Mutational analysis of a minibinder against a bacterial glutaredoxin domain-containing protein

The binder covered a mixed surface on its target, a bacterial glutaredoxin domain-containing protein, where a strand and its neighbouring loops lay beside a helix and nonpolar side chains were interspersed with charged ones. The binder was an 83-residue miniprotein that met this surface mainly with its strands and loops. All structures and binding outcomes described here were predicted by computation, and none was measured in an assay.

Target sequence: MELLKTVSEVYAAKGKKVVHFNLKKEKPSAADLKKVILGPTGNLRAPTLRVGKKLIVGFNEEIYEDLLG

Starting binder sequence: MKEKYKLEIEKSPKGRVFRIRFSSKYSKLDLVLLLKNGTAILAYGSIFFEKLSKEDKEYIEELIEYLKEYYESLGFKFKIIYN

The predicted pose of the binder on its target:
């Protein structure tokens, strides 16, 4: 989880939903973060991208449209 | 083109976001392409790219050049986010 040390927010796709954590204001447990970041094998879900200090996990059009452009 | 490489492209429902999944014998890399406001934005992770073999890096670099030329020919600006 070294990647999480470089970011202040996490945006994760969960089906049609987006889960958002602000790591500076919220202190989610490691278990809560792993639930949205890791796949069933314990590896990072694909795709995973870092944009500025935001980590984007999974594939959701709205996340990318909002955060990349 | 070597058959040991595999590209899978997943298009979002509105067709503005593309997931480009590269895989080889040793490595995987996902790239994301977004078409927004006349710009084609290509994003991929440096931590994942730097772990690729020299050969796989060259393939990805060629793919990026192809995408750049293609979208610029269509009138898009082309932007890379590499983080």
């Amino acid at each position: 989880m070294e990647l999480l040390k470089t970011v202040s927010e996490v945006y994760a796709a969960k089906g049609k939903k987006v889960v958002h954590f602000n790591l500076k204001k919220e202190k989610p447990s490691a278990a809560d973060l792993k639930k949205v970041i890791l796949g069933p094998t314990g590896n990072l879900r694909a795709p995973t991208l870092r944009v500025g200090k935001k980590l984007i996990v999974g594939f959701n059009e709205e996340i990318y449209e909002d955060l990349l452009g | 083109m070597k058959e040991k490489y595999k590209l899978e492209i997943e298009k979002s429902p509105k067709g503005r976001v593309f997931r480009i999944r590269f895989s080889s014998k040793y490595s995987k890399l996902d790239l994301v392409l977004l078409l927004k406001n006349g710009t084609a934005i290509l994003a991929y992770g440096s931590i994942f790219f730097e772990k690729l073999s020299k050969e796989d890096k060259e393939y990805i670099e060629e793919l990026i050049e192809y995408l750049k030329e293609y979208y610029e020919s269509l009138g898009f600006k082309f932007k890379i986010i590499y983080n």

In the starting model, binder Val17, Val32 and Leu34 lay across a patch formed by target Pro47, Leu49, Phe59, Tyr64 and Leu68, while binder Ser12 and Lys14 formed hydrogen bonds with target Glu61. Each step introduced one or two mutations into the template, meaning the best design up to that point, and was judged against it.

Step 1. Predicted affinity after D30I was essentially unchanged. Asp30, on the binder's third strand, had rested against target Pro47, and isoleucine reached Ala46 as well. Gains elsewhere were accompanied by losses, including the hydrogen bond from binder Arg19 to the backbone of target Ala46. The charge at position 30 therefore seemed dispensable, but a branched nonpolar group brought no net benefit, and Asp30 was kept.

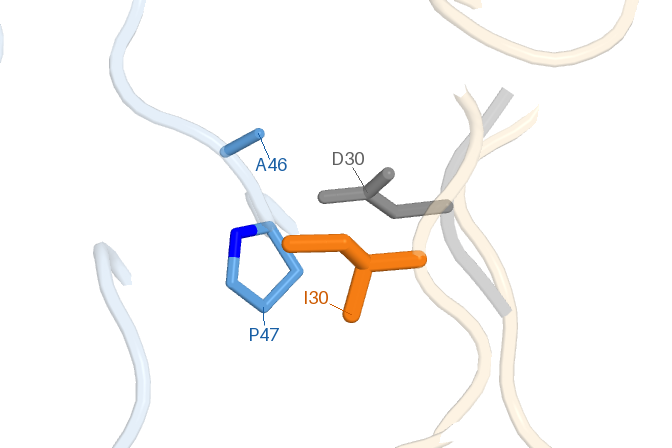
D30I beside target Ala46 and Pro47, with the old side chain in gray, the new one in orange and target residues in blue. Throughout, dashed lines are the polar contacts of just the one model drawn; a bond that most other predictions lack is treated as absent in the text.

Step 2. With I41L, modelled binding stayed about where it was. Both isomers, on the binder's fourth strand, lay against target Leu68, which suggested that this nonpolar contact was indifferent to where the side chain branched. The template was retained.

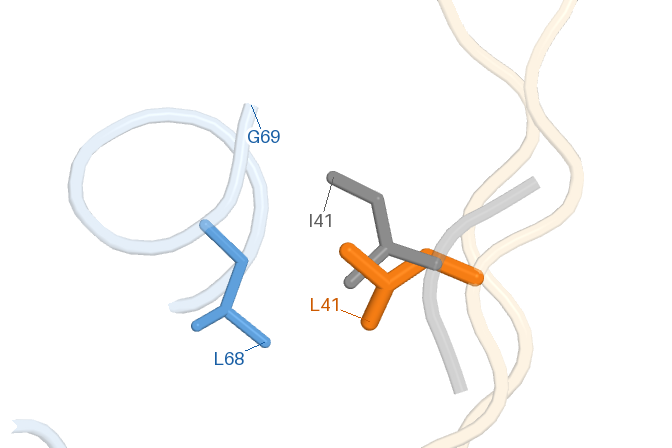
I41L with target Leu68 and Gly69.

Step 3. The G45E variant was compared with the template, and its predicted binding was judged far better. Gly45, in a binder loop, had only grazed target Leu49. Glutamate packed against that leucine, accepted a hydrogen bond from the backbone of target Arg50 and formed a salt bridge with its side chain. Binder Ala43 and Ile81 also met target Leu68. Glutamate probably suited this site because its methylene groups could cover the leucine while its carboxylate engaged the arginine. The variant became the template.

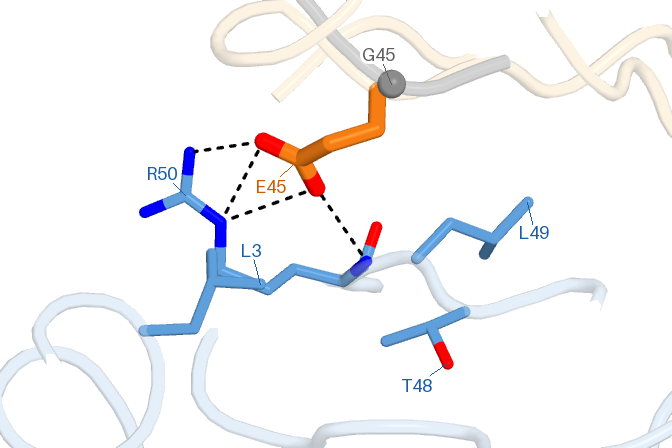
G45E with target Leu3, Thr48, Leu49 and Arg50.

Step 4. With the template as the baseline, D30Y and V32R together sharply lowered predicted affinity. On the binder's third strand, Asp30 had touched target Pro47, and Val32 had sat among target Pro47, Leu49 and Tyr64. The variant could not be placed reliably, so its contacts were unknown. A long, charged arginine would plausibly fit valine's nonpolar site poorly, although its effect was not separated from that of the tyrosine. Neither mutation was kept.

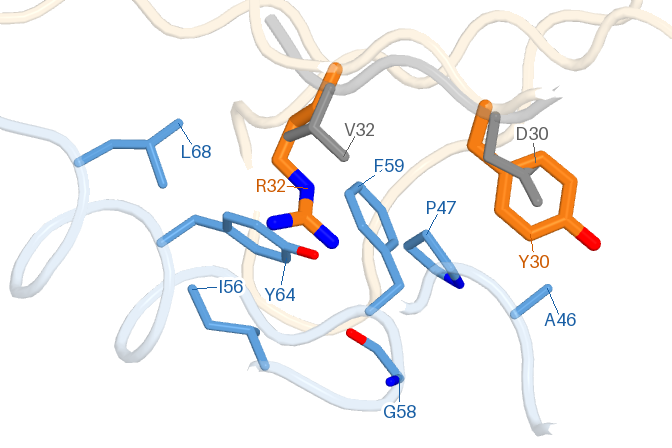
V32R and D30Y laid onto the template's pose, with target residues including Pro47, Phe59 and Tyr64.

Step 5. L34F was read from the model as a loss in affinity. Leu34, on the binder's third strand, had lain against Glu65 and Leu68 of the target helix, and phenylalanine added Tyr64. However, binder Ala43 parted from target Leu49 and Leu68, and binder Glu45 from Leu49. The larger ring may have held its neighbours away from the surface, and leucine was retained.

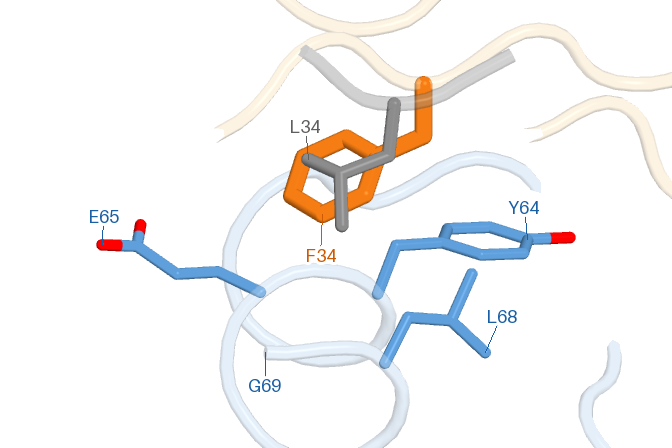
L34F with target Tyr64, Glu65, Leu68 and Gly69.

Step 6. Computed affinity after S12I and E45Q was greatly reduced. In the template's loops, Ser12 had touched target Phe59 and hydrogen-bonded to Glu61, while Glu45 had paired with target Arg50. No dependable arrangement of the new complex emerged. Removal of the hydroxyl, of the negative charge or of both could have been responsible, and the pair was discarded.

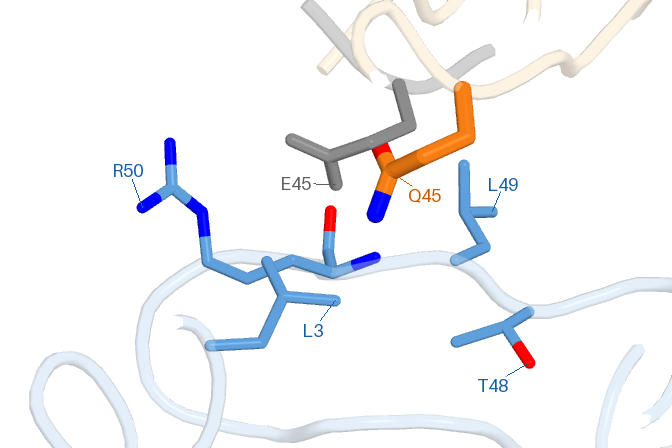
E45Q with target Leu3, Thr48, Leu49 and Arg50.

Step 7. With R16K, predicted binding held steady. Binder Arg16 had bonded to target Glu61 through its loop backbone, an interaction that lysine preserved while adding a salt bridge to target Glu65. The new ion pair brought no evident advantage, perhaps because it only repaid the cost of displacing water. Arg16 remained.

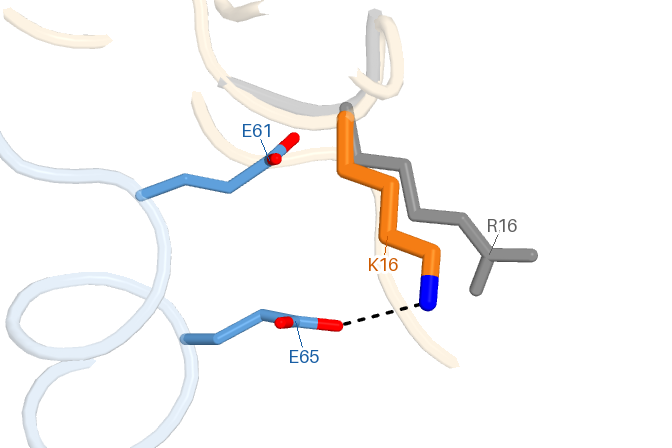
R16K with target Glu61 and Glu65.

Step 8. The variant carrying L34V and E45Q was predicted to bind far worse than the template. Binder Val34 still touched target Glu65 and Leu68, as leucine had. Binder Gln45 kept the packing against target Leu49 and the hydrogen bond to the Arg50 backbone, but its neutral amide lay against the arginine without a salt bridge. The missing charge was a plausible cause, though the shorter side chain at position 34 could also have contributed. Both mutations were set aside.

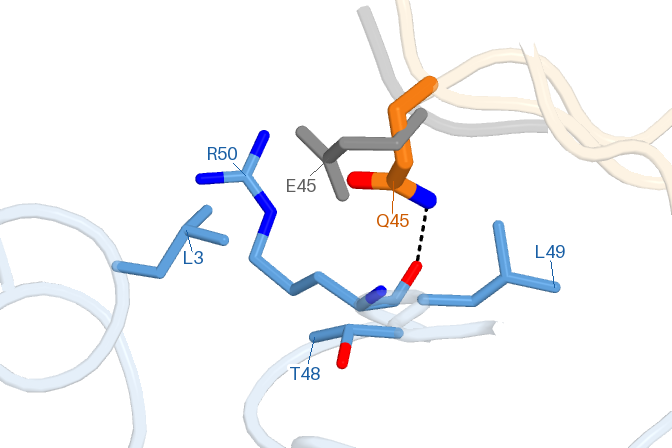
E45Q beside target Leu3, Thr48, Leu49 and Arg50.

Step 9. Relative to the template, F18E with A43L lowered modelled affinity. Position 18, on the binder's second strand, only brushed target Phe59 with either side chain. On the fourth strand, Ala43 had touched target Leu49 and Leu68, whereas leucine reached only Leu68. The backbone hydrogen bonds from binder Lys14 and Arg16 to target Glu61 also disappeared. Added bulk at 43 may have shifted the sheet, or glutamate at 18 may have disturbed the binder's own packing. Neither was carried forward.

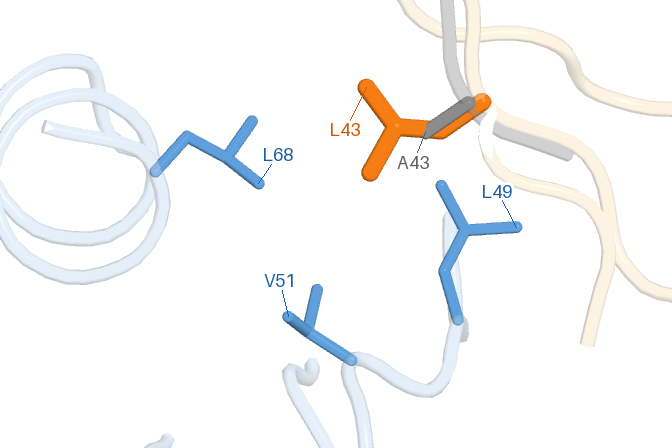
A43L with target Leu49, Val51 and Leu68.

Step 10. For E50K, the prediction indicated no real difference in affinity. Neither glutamate nor lysine at this position in the binder's first helix made lasting contact with the target, which probably explained why a charge reversal was tolerated. The template was unchanged.

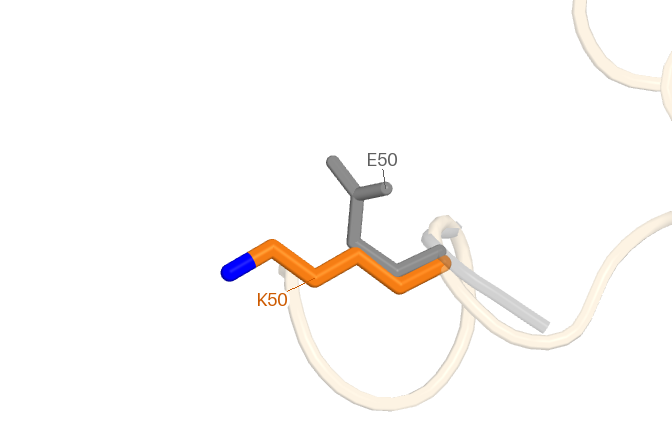
E50K, with no target residue near enough to be drawn.

Step 11. Expected affinity after F18Y was about the same. Like phenylalanine, tyrosine on the binder's second strand made only glancing contact with target Phe59, and its hydroxyl found no partner on the target. Phe18 was kept.

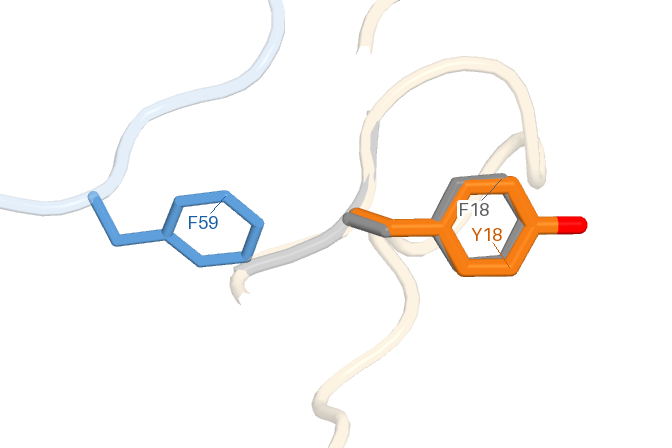
F18Y with target Phe59.

Step 12. With K36Q and F48I, predicted binding went down. Lys36, on the binder's third strand, had donated a hydrogen bond to the backbone of target Glu65 and touched Gly69, and glutamine kept only the latter contact. In the binder's first helix, Phe48 had skimmed target Leu3, Leu44 and Thr48, while isoleucine had no persistent contact. Lysine's positive charge may have suited the carbonyl groups at the end of the target helix, but the loss could not be assigned to either mutation alone. Both were dropped.

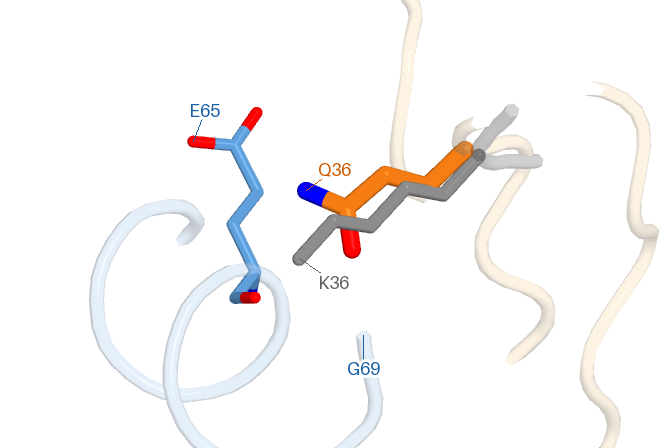
K36Q with target Glu65 and Gly69.

Step 13. The variant combining D30E and E45N was judged far worse than the template in computed binding. It lengthened the binder side chain that had rested on target Pro47, and it shortened and neutralised the one that had engaged target Leu49 and Arg50. Its position on the target was too uncertain for contacts to be read. The result agreed with a need for glutamate at 45, although the accompanying mutation again prevented a firm attribution. The template stood.

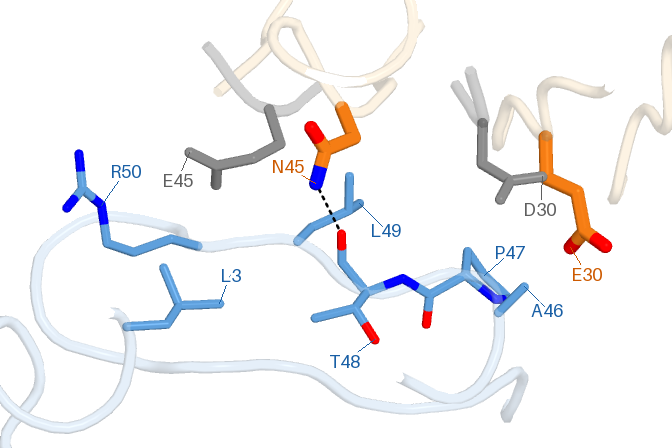
E45N and D30E with target residues including Ala46, Pro47, Leu49 and Arg50.

Step 14. Against the template, R19W with I41T raised predicted affinity. Arg19, on the binder's second strand, had lain against target Pro47 and Phe59, and tryptophan covered both together with Ala46. At binder position 41, threonine touched target Leu68 as isoleucine had. A broad indole ring is well suited to proline and phenylalanine surfaces, which made tryptophan a plausible source of the gain, but neither mutation was tested alone. Both entered the template.

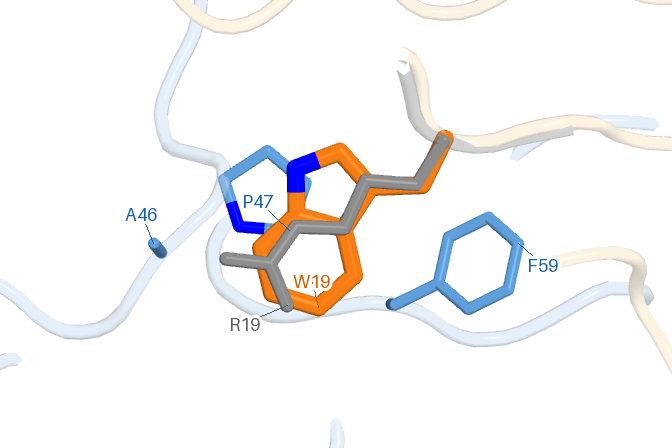
R19W with target Ala46, Pro47 and Phe59.

Step 15. P13S appeared to make no real difference to modelled affinity. Proline and serine alike scarcely reached target Glu61 from this binder loop, and the surrounding contacts persisted, so the loop apparently did not depend on proline's rigidity. Pro13 was retained.

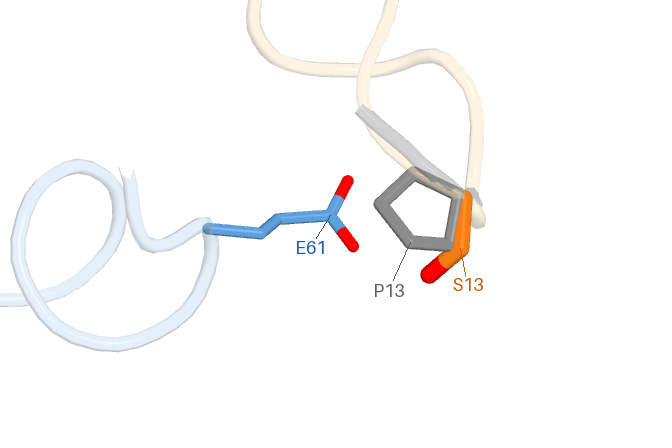
P13S with target Glu61.

Step 16. Predicted affinity after N83E was little altered. The binder's terminal asparagine had packed against target Arg50, bonded to it through the main chain and formed a hydrogen bond with the backbone of target Gly52. Glutamate preserved the Arg50 contacts but lost the bond to Gly52, and no salt bridge formed. Merely placing an acid near this arginine thus seemed insufficient, and Asn83 stayed.

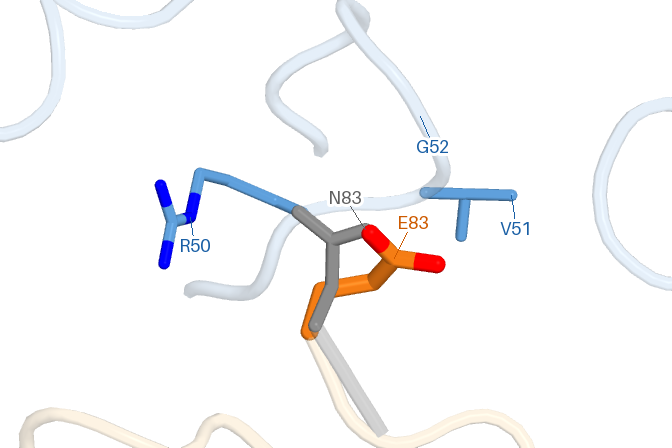
N83E with target Arg50, Val51 and Gly52.

Step 17. With D30Y alone, computed binding fell steeply. Where binder Asp30 had touched only target Pro47, tyrosine also reached Ala46 and Phe59. Meanwhile binder Glu10, Val32 and Ala43 lost their contacts with target Phe59, Pro47 and Leu49, respectively. Since isoleucine had been tolerated here in an earlier template, crowding by the large ring was a likelier cause than loss of charge. The mutation was not kept.

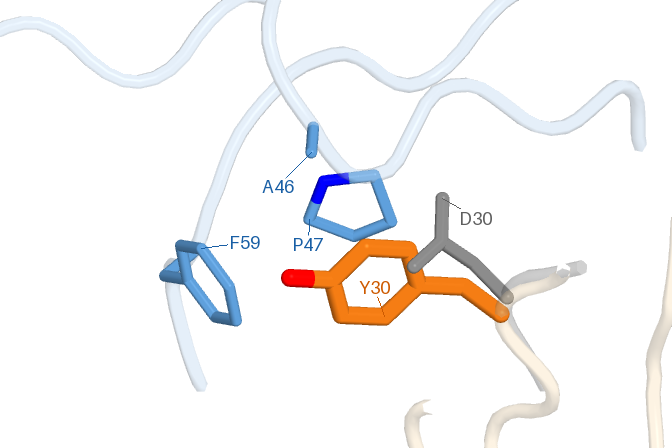
D30Y with target Ala46, Pro47 and Phe59.

Step 18. The I47S variant was set against the template, and its predicted binding was judged far better. Ile47, in the binder's first helix, had pressed against target Leu3, whereas serine only brushed Leu3 and Arg50. Binder Glu45 now packed against Leu3, while the backbone of binder Asn83 lost a hydrogen bond to target Arg50. The smaller residue may have let Glu45 settle more closely, but the contacts did not fully explain so large a gain. The mutation was adopted.

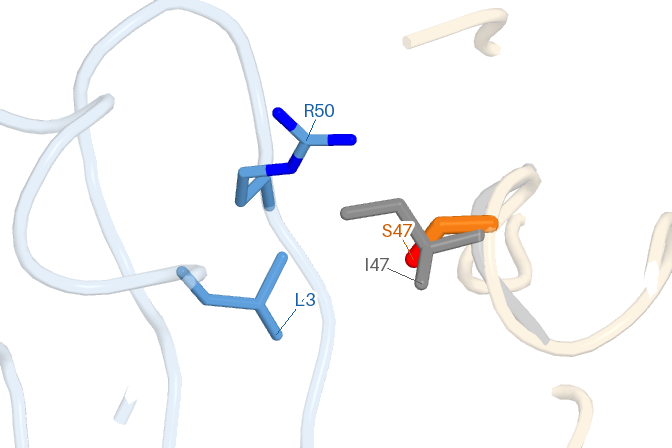
I47S with target Leu3 and Arg50.

The best design of the series carried R19W, I41T, G45E and I47S, and it was predicted to bind far better than the starting design, with a confidently modelled interface.

Final binder sequence: MKEKYKLEIEKSPKGRVFWIRFSSKYSKLDLVLLLKNGTATLAYESSFFEKLSKEDKEYIEELIEYLKEYYESLGFKFKIIYN

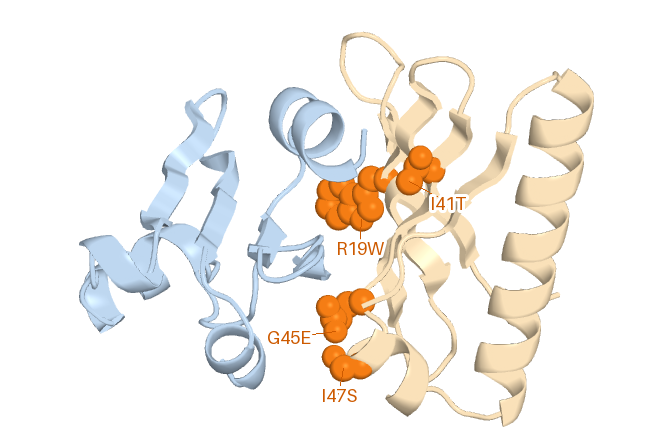
The final complex, with the target in pale blue, the binder in pale orange and the side chains that differ from the start as orange spheres.

Taken together, the predictions favoured a closely fitted nonpolar centre bordered by polar anchors. Binder Val17, Val32, Leu34 and Ala43 covered the patch formed by target Pro47, Leu49, Phe59, Tyr64 and Leu68 with small or medium aliphatic side chains, and Trp19, introduced alongside Thr41, laid an aromatic face over target Ala46, Pro47 and Phe59. The best-supported anchor was glutamate at binder position 45, paired with target Arg50, and nearby a small serine at 47 was strongly preferred to isoleucine. Along the target helix, binder Ser12 and the backbone of residues 14 to 16 held Glu61, while binder Arg16 and Lys36 engaged Glu65.

The predictions disfavoured aromatic rings at binder positions 30 and 34, which added local contacts at their neighbours' expense. On the weaker evidence of paired mutations, they also argued against arginine at 32, leucine at 43, a neutral amide at 45 and removal of the hydrogen-bonding side chains at 12 and 36. The single substitutions tried at 13, 16, 18, 41, 50 and 83 mattered little. Overall, the models favoured preserving the polar anchors and adding bulk only where it left the neighbouring packing intact.